# Minibinder variants against a Flavobacterium CinA C-terminal domain

The binder covers an exposed β-strand edge on a CinA C-terminal domain-containing protein from Flavobacterium, along with the helices and loops that flank it. This surface offers backbone groups for strand pairing, small nonpolar patches, and acidic and basic side chains lying close together. Structures and binding outcomes here are all predictions, with no measurements behind them.

Target sequence: MAIKIVLECAQQIAAHGYKIAFVESATAGRMCAEFSLSPLSGKFLHGGISCYEVFIKENILKVPHELIEKHTPESAEVTAALAKHSMQLFKCDIVVAVTGLVSFGGSETEEKPVGTIFIHMLFPCGCISDRKVFSGNPEDIVLQTVQHAAELIIRKLESMGSIPQHT

Starting binder sequence: SSEMLKYLQDTKKEKGFETVDELFFYLLNKFKLVEVIYNNDGTATITYKVNGVEKIVIVKISQLQ

Computed backbone of the complex, before any changes:
């Protein structure tokens, strides 16, 4: 069953004539998959990459090893680097990058508990850097992340107004 | 508010950050900020918490340089 806020978000992306790509560590491709359920996906969905392991972040997406060592893979800095480097690869209008902790056994601390999600989004006009702590089991955290990302995109696109096409 | 703007300016100076991005990422990682939206008019919309309540301020990026 498609998520209502994701369907609303997809309508806005398509109305702007934008293409979107997803760069997902913690959500592991679920965000891209949820957006693909939109009947409009052929108009707006560019693609995505699941960058779960550090190897993929460093070797495929070219995030510097030293940045990951300094800040951990789950951080605002690494998430922003993932988005920036992926925009160079995808050449699309919007990139959404996600890192975080959906289960125990990672880099969690008192300041970065399980449920911590970093999001970085690049748009044609500006960007968003966001940090939330969600609760529940791993799927709850992932789905809340997807819904939150859709809300952020809607807010950003509404602040930009309508963009005329073929005028 | 003027209080949040001063806090941001003081933190950037105290930590020796060269860029506004460094400041914002540091504060996001430390739970001091929740969200930063870079607007296309040279401002940023910043969300933070005071005693569990979310507050929002708009700052000019130039004021943090």
């Amino acid at each position: 069953m498609a998520i209502k806020i994701v369907l609303e978000c997809a309508q806005q992306i398509a109305a702007h004539g934008y293409k979107i790509a997803f760069v997902e560590s913690a959500t592991a491709g679920r965000m891209c998959a949820e957006f693909s359920l939109s009947p409009l996906s052929g108009k707006f969905l560019h693609g995505g990459i699941s960058c779960y392991e550090v190897f993929i972040k460093e070797n495929i997406l070219k995030v510097p090893h030293e940045l990951i060592e300094k800040h951990t893979p789950e951080s605002a800095e690494v998430t922003a680097a993932l988005a920036k480097h992926s925009m160079q690869l995808f050449k699309c209008d919007i990139v959404v990058a996600v890192t975080g902790l959906v289960s125990f056994g990672g880099s969690e601390t008192e300041e970065k508990p399980v449920g911590t999600i970093f999001i970085h989004m690049l748009f044609p006009c500006g960007c968003i850097s966001d940090r939330k702590v969600f609760s529940g089991n791993p799927e709850d955290i992932v789905l809340q992340t997807v819904q939150h990302a859709a809300e952020l995109i809607i807010r950003k696109l509404e602040s930009m107004g309508s963009i005329p096409q073929h005028t | 508010s003027s209080e949040m703007l001063k806090y941001l300016q003081d933190t950037k100076k105290e930590k020796g950050f060269e860029t506004v991005d460094e400041l914002f990422f540091y504060l996001l990682n430390k739970f001091k900020l929740v969200e930063v939206i870079y607007n296309n008019d040279g401002t940023a919309t910043i969300t933070y918490k005071v005693n569990g309540v979310e507050k929002i301020v708009i700052v000019k990026i130039s004021q943090l340089q």

In the starting model, the first strand of the 65-residue binder pairs with the target's strand: binder V34, V36 and Y38 form backbone hydrogen bonds with target R131, S129 and C127, respectively. The binder's second helix sets F25, L28 and N29 against the region around target A76 and E77, and binder F31, in the following loop, lies against the target loop that carries E111. Each variant is made from, and compared with, the best design so far, called the parent.

## Variant 1: L28W

The mutation L28W, in the binder's second helix, is predicted to weaken binding sharply. In the parent, leucine rests against target A76 and S129, while its backbone forms a hydrogen bond with R131. The tryptophan variant cannot be placed reliably on the target, so its contacts are unknown. A reasonable inference is that the indole is too bulky for this spot between the target's helix and strand. The parent keeps L28.

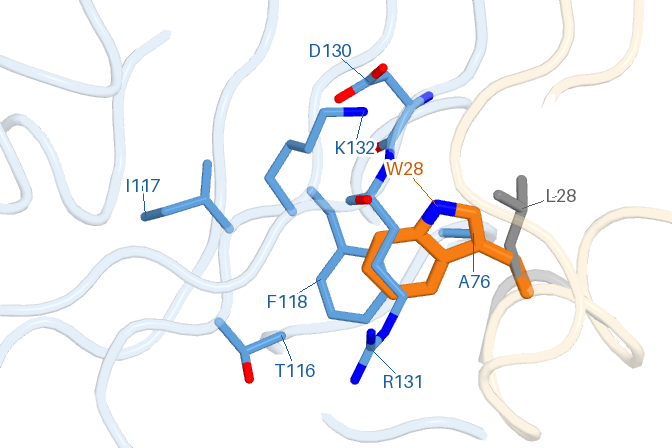
L28W laid onto the parent's pose near target A76, F118 and R131, with the old side chain in gray, the new one in orange and target residues in blue. Only one of the repeated predictions is pictured each time, with dashes for its possible hydrogen bonds; some don't hold up in repeat predictions, and the text doesn't count them.

## Variant 2: F31I

With F31I, in the loop after that helix, predicted binding is reduced. The phenylalanine lies against target E111, K112, P113 and R131, where a flat ring can cover proline and the aliphatic stems of charged side chains. The prediction gives no dependable binding mode for the variant. Isoleucine is also hydrophobic, but its shorter, β-branched shape may fit poorly in the loop arrangement this parent uses. The mutation is dropped.

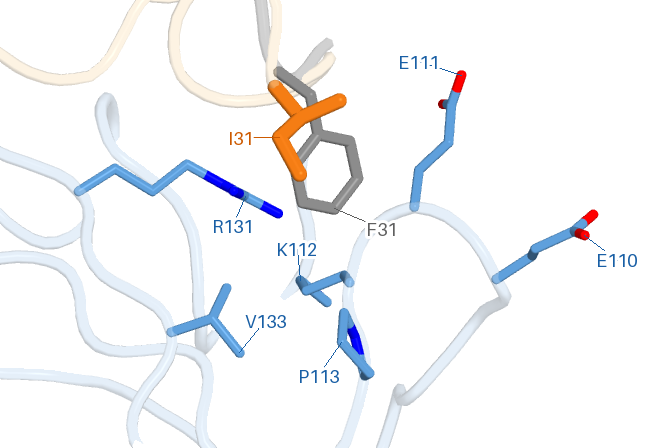
F31I beside target E111, K112, P113 and R131.

## Variant 3: E35D

E35D shortens an acidic side chain on the binder's first strand, and the variant comes out far behind in the prediction. The original glutamate has mixed surroundings: it forms a salt bridge with target R155 but also presses against the negatively charged D130. Aspartate may lose the reach to R155 while keeping the repulsion from D130. That reading is tentative, because the modelled complex is too uncertain to show where the new carboxylate sits. The parent stays as it is.

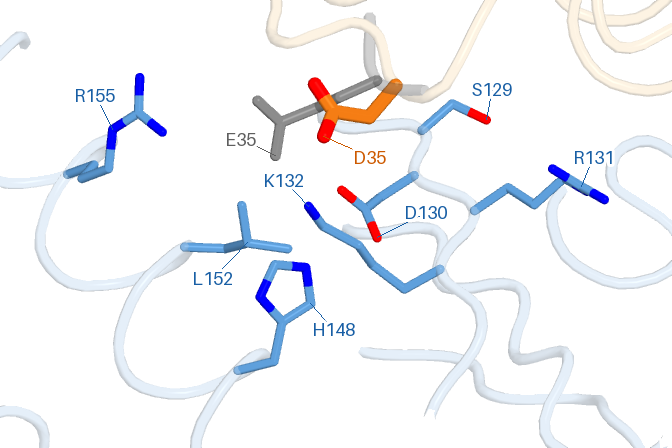
E35D among target D130, K132, L152 and R155.

## Variant 4: F31G

F31G removes the side chain from the binder's loop position, and the variant underperforms in silico by a wide margin. Glycine has nothing to replace the ring's contacts with target E111, K112, P113 and R131, and it gives the backbone more freedom. No trustworthy placement of the binder emerges. With the rest of the interface as it stands in this parent, the ring's packing seems to help hold the binder in position. F31 stays.

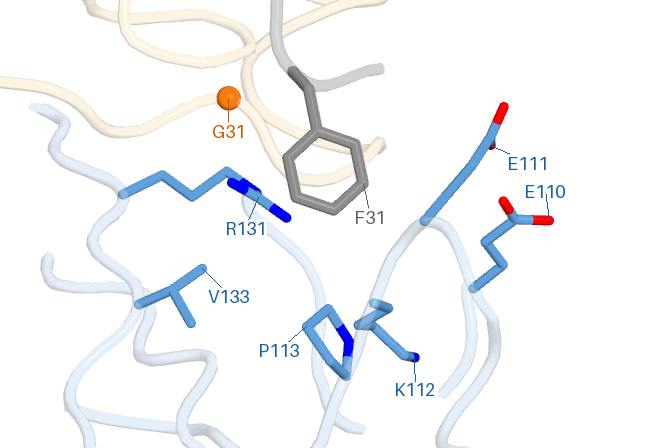
F31G laid onto the parent's pose, with target E111, K112, P113 and R131.

## Variant 5: F25S

Predicted binding is reduced by F25S, in the binder's second helix. The parent's phenylalanine covers target A76, E77, A80 and H120, a patch where small alanine side chains leave room for a broad ring. Serine is short and polar, and probably leaves much of this surface uncovered, although the variant's placement is too doubtful to confirm it. The starting design remains the parent.

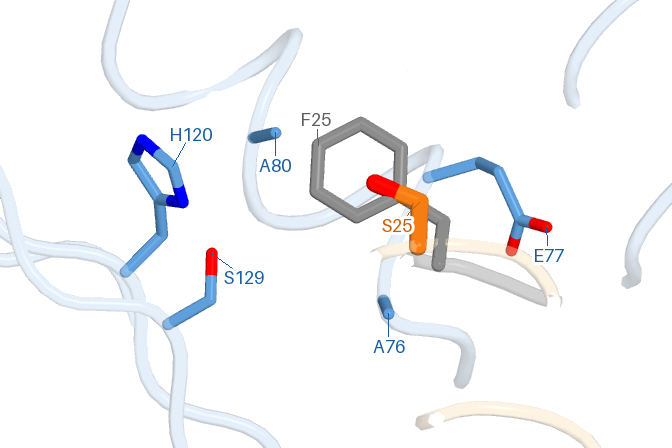
F25S facing target A76, E77, A80 and H120.

## Variant 6: E35R

E35R reverses a charge on the binder's first strand, and predicted binding is greatly improved. Glutamate pairs with target R155 at the price of sitting close to D130. Arginine forms a salt bridge with D130 instead, and its long side chain also lies against I128 and L152.

The exchange brings a positive charge near target K132 and R155, so some repulsion probably remains. Complementing D130 and covering the adjacent nonpolar surface apparently matter more. This also fits the aspartate result, since that residue offers neither the charge nor the length. E35R is carried forward into the new parent.

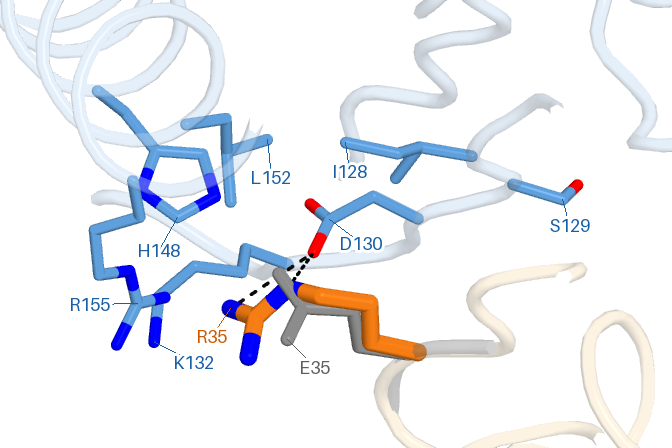
E35R with target I128, D130, K132, L152 and R155.

## Variant 7: V34D

V34D, at the neighbouring position on the binder's strand, outperforms the parent in silico. Valine meets target R131 through a backbone hydrogen bond. Aspartate preserves that pairing and adds a salt bridge to the R131 side chain, which is a plausible source of the gain.

Nearby contacts shift as well. Binder F31 now touches target T116 and V133, the backbone of binder L33 bonds to R131, and binder R35 no longer sits close to target K132. A salt bridge between binder E54 and K132 is lost. The benefit may therefore come from the local adjustment as well as the new charge pair. The parent now carries V34D and E35R.

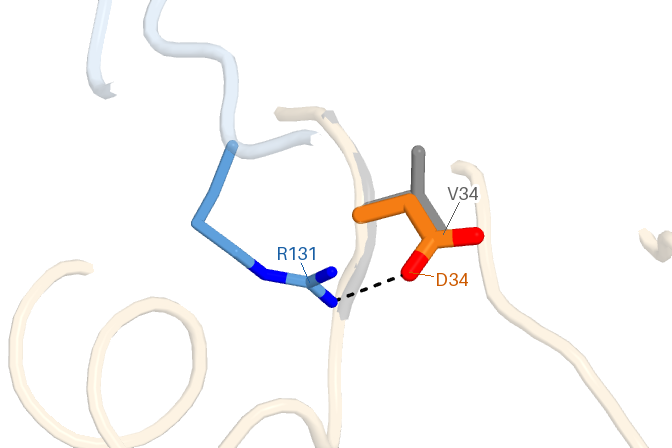
V34D next to target R131.

## Variant 8: R35S

R35S puts a small polar residue on the binder's strand and is predicted to weaken binding substantially. Serine still reaches target D130 with a hydrogen bond, but the salt bridge and the packing against I128 and L152 are gone. Removing the positive charge near R155 does not make up for this, nor does a new hydrogen bond from the backbone of binder Y38 to target K156. Arginine's value seems to lie in its charge, its length or both, and R35 is retained.

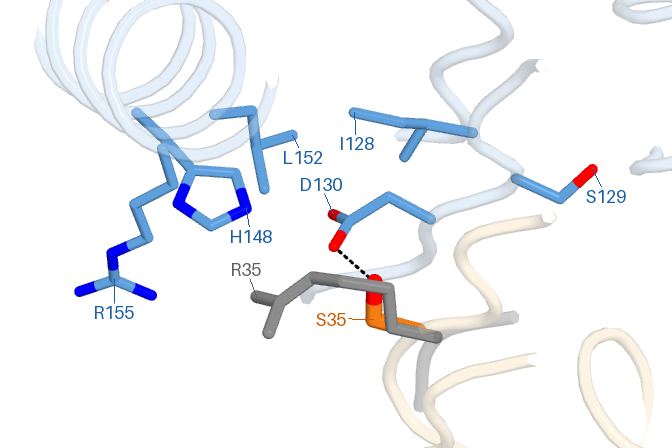
R35S near target I128, D130, L152 and R155.

## Variant 9: F31G

F31G, now made in the parent carrying D34 and R35, comes out ahead in the prediction. The phenylalanine in this parent contacts target E111, P113, T116, R131 and V133, whereas glycine only grazes R131. Binder L33 also loses its backbone hydrogen bond to R131, and binder D34 loses its salt bridge to the same residue.

These losses do not explain a gain. One possibility is that a better anchored strand makes the ring dispensable and lets a flexible loop settle with less strain. The same mutation is strongly unfavourable in the starting design, so its predicted effect depends on the surrounding sequence. G31 joins D34 and R35 in the parent.

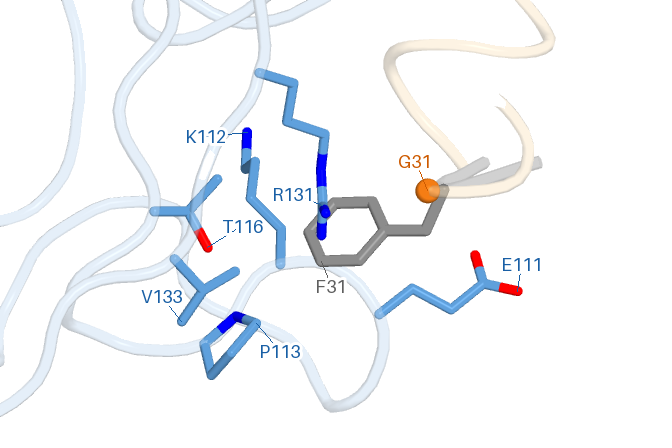
F31G with target E111, P113, T116, R131 and V133.

## Variant 10: N29Y

The variant with N29Y, in the binder's second helix, underperforms in silico. Asparagine forms hydrogen bonds with the backbone of target A76 and with E77. Tyrosine gives these up and leans against S75 and K112, while binder K30 gains some packing on E111. The added surface contact appears to be a poor trade for a short polar group that fits this part of the target helix. The parent keeps N29.

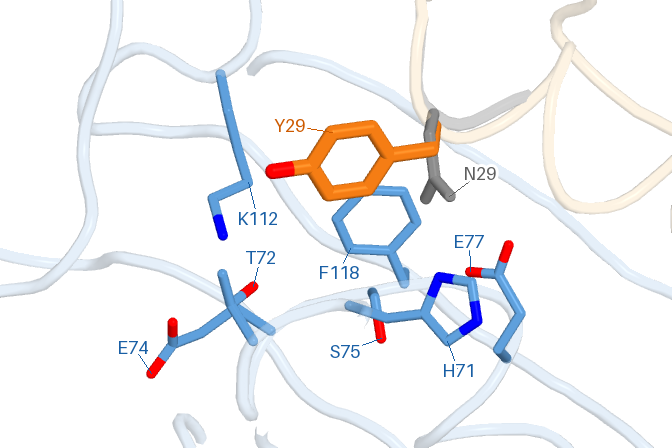
N29Y in the vicinity of target S75, E77 and K112.

## Variant 11: K30A

K30A, at the end of the binder's second helix, leaves predicted binding essentially unchanged. Lysine forms a salt bridge with target E111, which alanine can scarcely reach. The pair evidently contributes little, perhaps because flexible charged side chains are nearly as well accommodated by water as by each other. With no advantage to alanine, K30 remains.

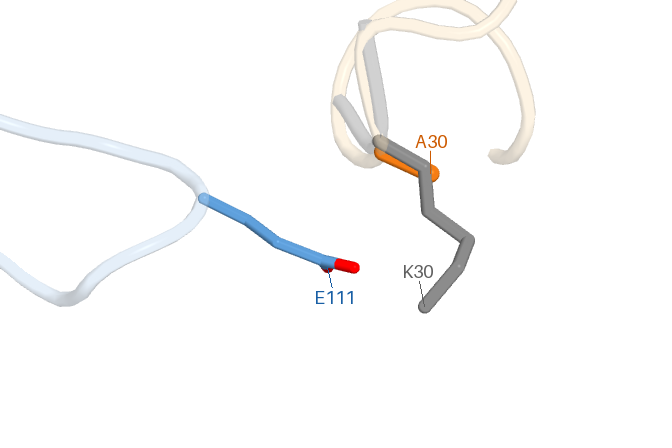
K30A opposite target E111.

## Variant 12: I37V

I37V, on the binder's first strand, comes out about level with the parent in the prediction. Isoleucine and valine each rest against target I128. Both are hydrophobic and β-branched, which suits a strand, so the smaller residue probably preserves what this position supplies. The mutation is not carried forward.

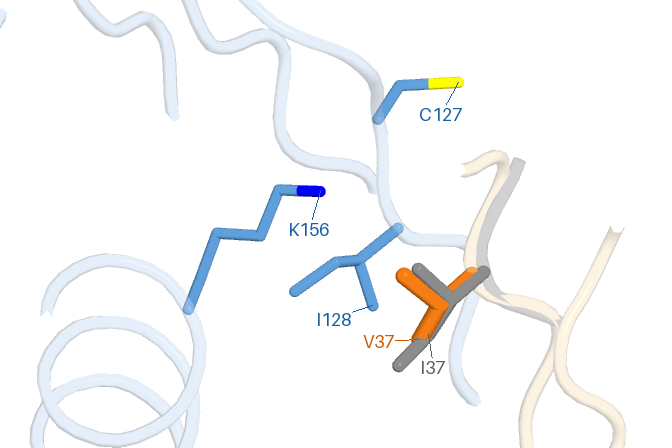
I37V alongside target C127, I128 and K156.

## Variant 13: K30M

With K30M in the binder's second helix, predicted binding is about the same. Methionine keeps much of lysine's length without its charge, and the salt bridge to target E111 gives way to a glancing contact. Together with the alanine variant, this suggests that neither charge nor length matters much here. The parent still has K30.

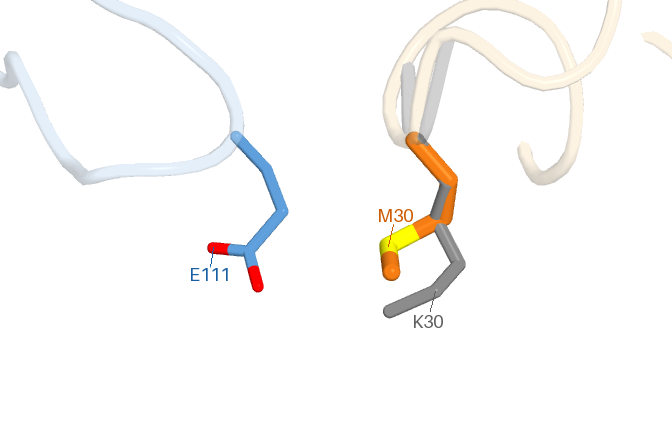
K30M beside target E111.

## Variant 14: N29S

N29S, a smaller polar substitution in the binder's second helix, matches the parent in silico. Serine reproduces asparagine's hydrogen bonds to the backbone of target A76 and to E77, and binder F25 picks up contact with target H120. Set against the tyrosine result, this supports the idea that the position needs a compact hydrogen-bonding group, whether amide or hydroxyl. N29 is kept.

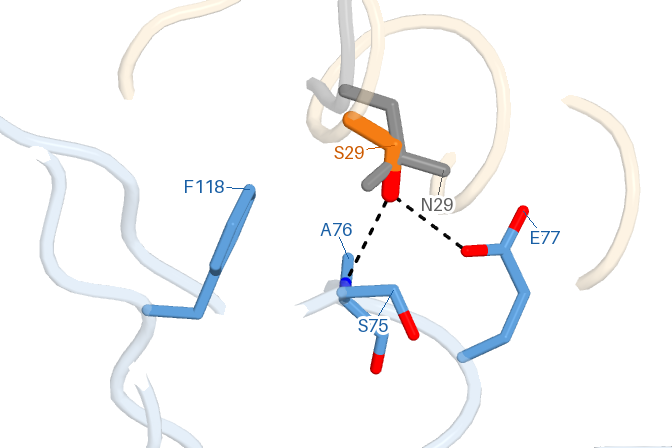
N29S with target S75, A76 and E77.

## Variant 15: G31N

G31N adds a polar side chain to the binder's loop and is predicted to weaken binding. Where glycine hardly meets target R131, asparagine lies against it and forms a hydrogen bond, so the contacts alone do not account for the result. The loop may prefer a backbone shape that glycine adopts more easily, or the new bond may not repay the cost of removing water from the amide. The parent retains G31.

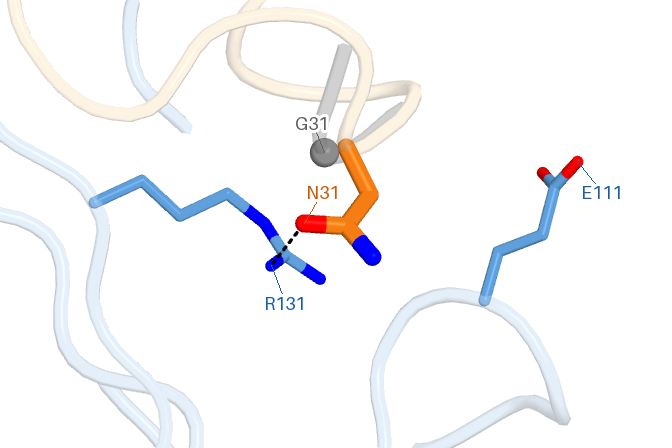
G31N near target E111 and R131.

## Variant 16: L28V

Predicted binding holds roughly steady with L28V, in the binder's second helix. Valine stays in contact with target A76 but lacks leucine's packing on S129 and the backbone hydrogen bond to R131. Those interactions seem dispensable in this parent. Given the tryptophan result in the starting design, the site appears to tolerate a smaller aliphatic residue more readily than a much larger ring. L28 stays in the parent.

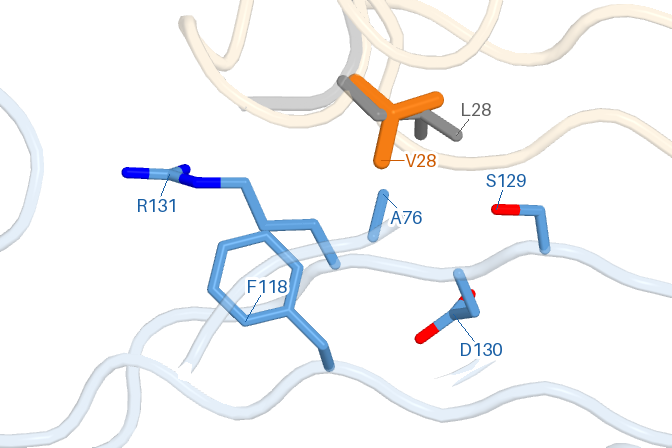
L28V among target A76, F118, S129 and R131.

## Variant 17: R35S

R35S, this time in the parent with G31 in its loop, comes out behind in the prediction. Once again a hydrogen bond to target D130 replaces the salt bridge and the packing on I128 and L152, and the backbone of binder Y38 gains a hydrogen bond to target K156. The penalty is less severe than in the parent with F31, but its direction is the same. Arginine's interactions therefore seem useful with either loop, and R35 is kept.

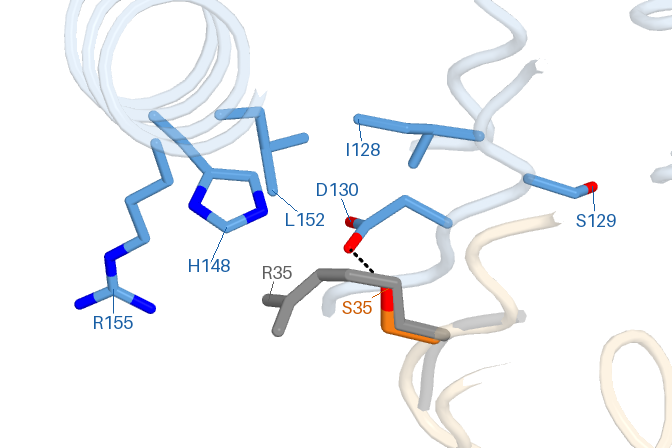
R35S facing target I128, D130, L152 and R155.

## Variant 18: D34S

D34S, on the binder's first strand, makes no appreciable difference to predicted binding. Aspartate and serine form the same backbone hydrogen bond with target R131. The D34 salt bridge is already absent from this parent, having disappeared with F31G, which probably explains why removing the charge costs so little. The parent keeps D34.

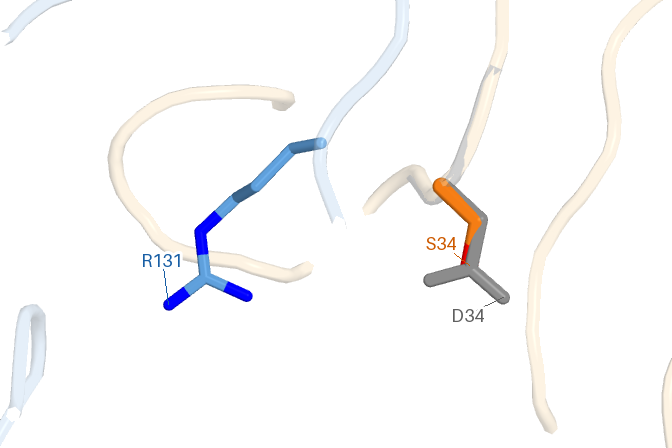
D34S beside target R131.

## The final design

The best design in the series is variant 9, which carries F31G, V34D and E35R. It comes out far ahead of the starting design in the prediction, and its interface is modelled with confidence.

Final binder sequence: SSEMLKYLQDTKKEKGFETVDELFFYLLNKGKLDRVIYNNDGTATITYKVNGVEKIVIVKISQLQ

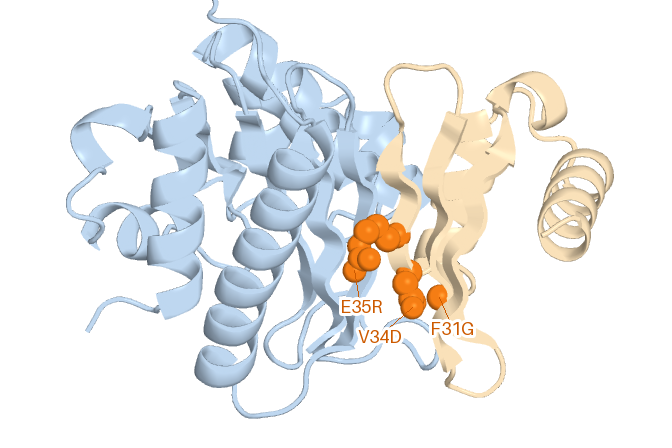
The whole final complex, with the target in pale blue, the binder in pale orange and the side chains that differ from the start as orange spheres.

## What this target wants from a binder

The predictions favour a binder strand that pairs with the target's exposed edge, using the backbone at binder positions 34, 36 and 38 to meet target R131, S129 and C127. The clearest side-chain preference is at binder position 35, where a long, positive arginine complements target D130 and covers I128 and L152. Acidic residues and serine are best avoided there. Binder position 37 accepts isoleucine or valine against target I128. At position 34, aspartate is favoured over valine in a setting where it can pair with target R131, and serine does as well once that salt bridge is absent.

On the binder's helix, the models favour a large nonpolar residue such as phenylalanine at position 25, over target A76 and A80. They also favour a modest aliphatic residue at 28 and a compact hydrogen-bonding residue at 29, directed at target A76 and E77. Serine at 25 and bulky aromatics at 28 or 29 are predicted to weaken binding. Position 30 is permissive despite its modelled salt bridge.

Binder position 31 depends on its context. Phenylalanine is preferred to isoleucine or glycine with the starting strand, but with D34 and R35 in place the predictions favour glycine over both phenylalanine and asparagine, even though each of them makes more contact with the target.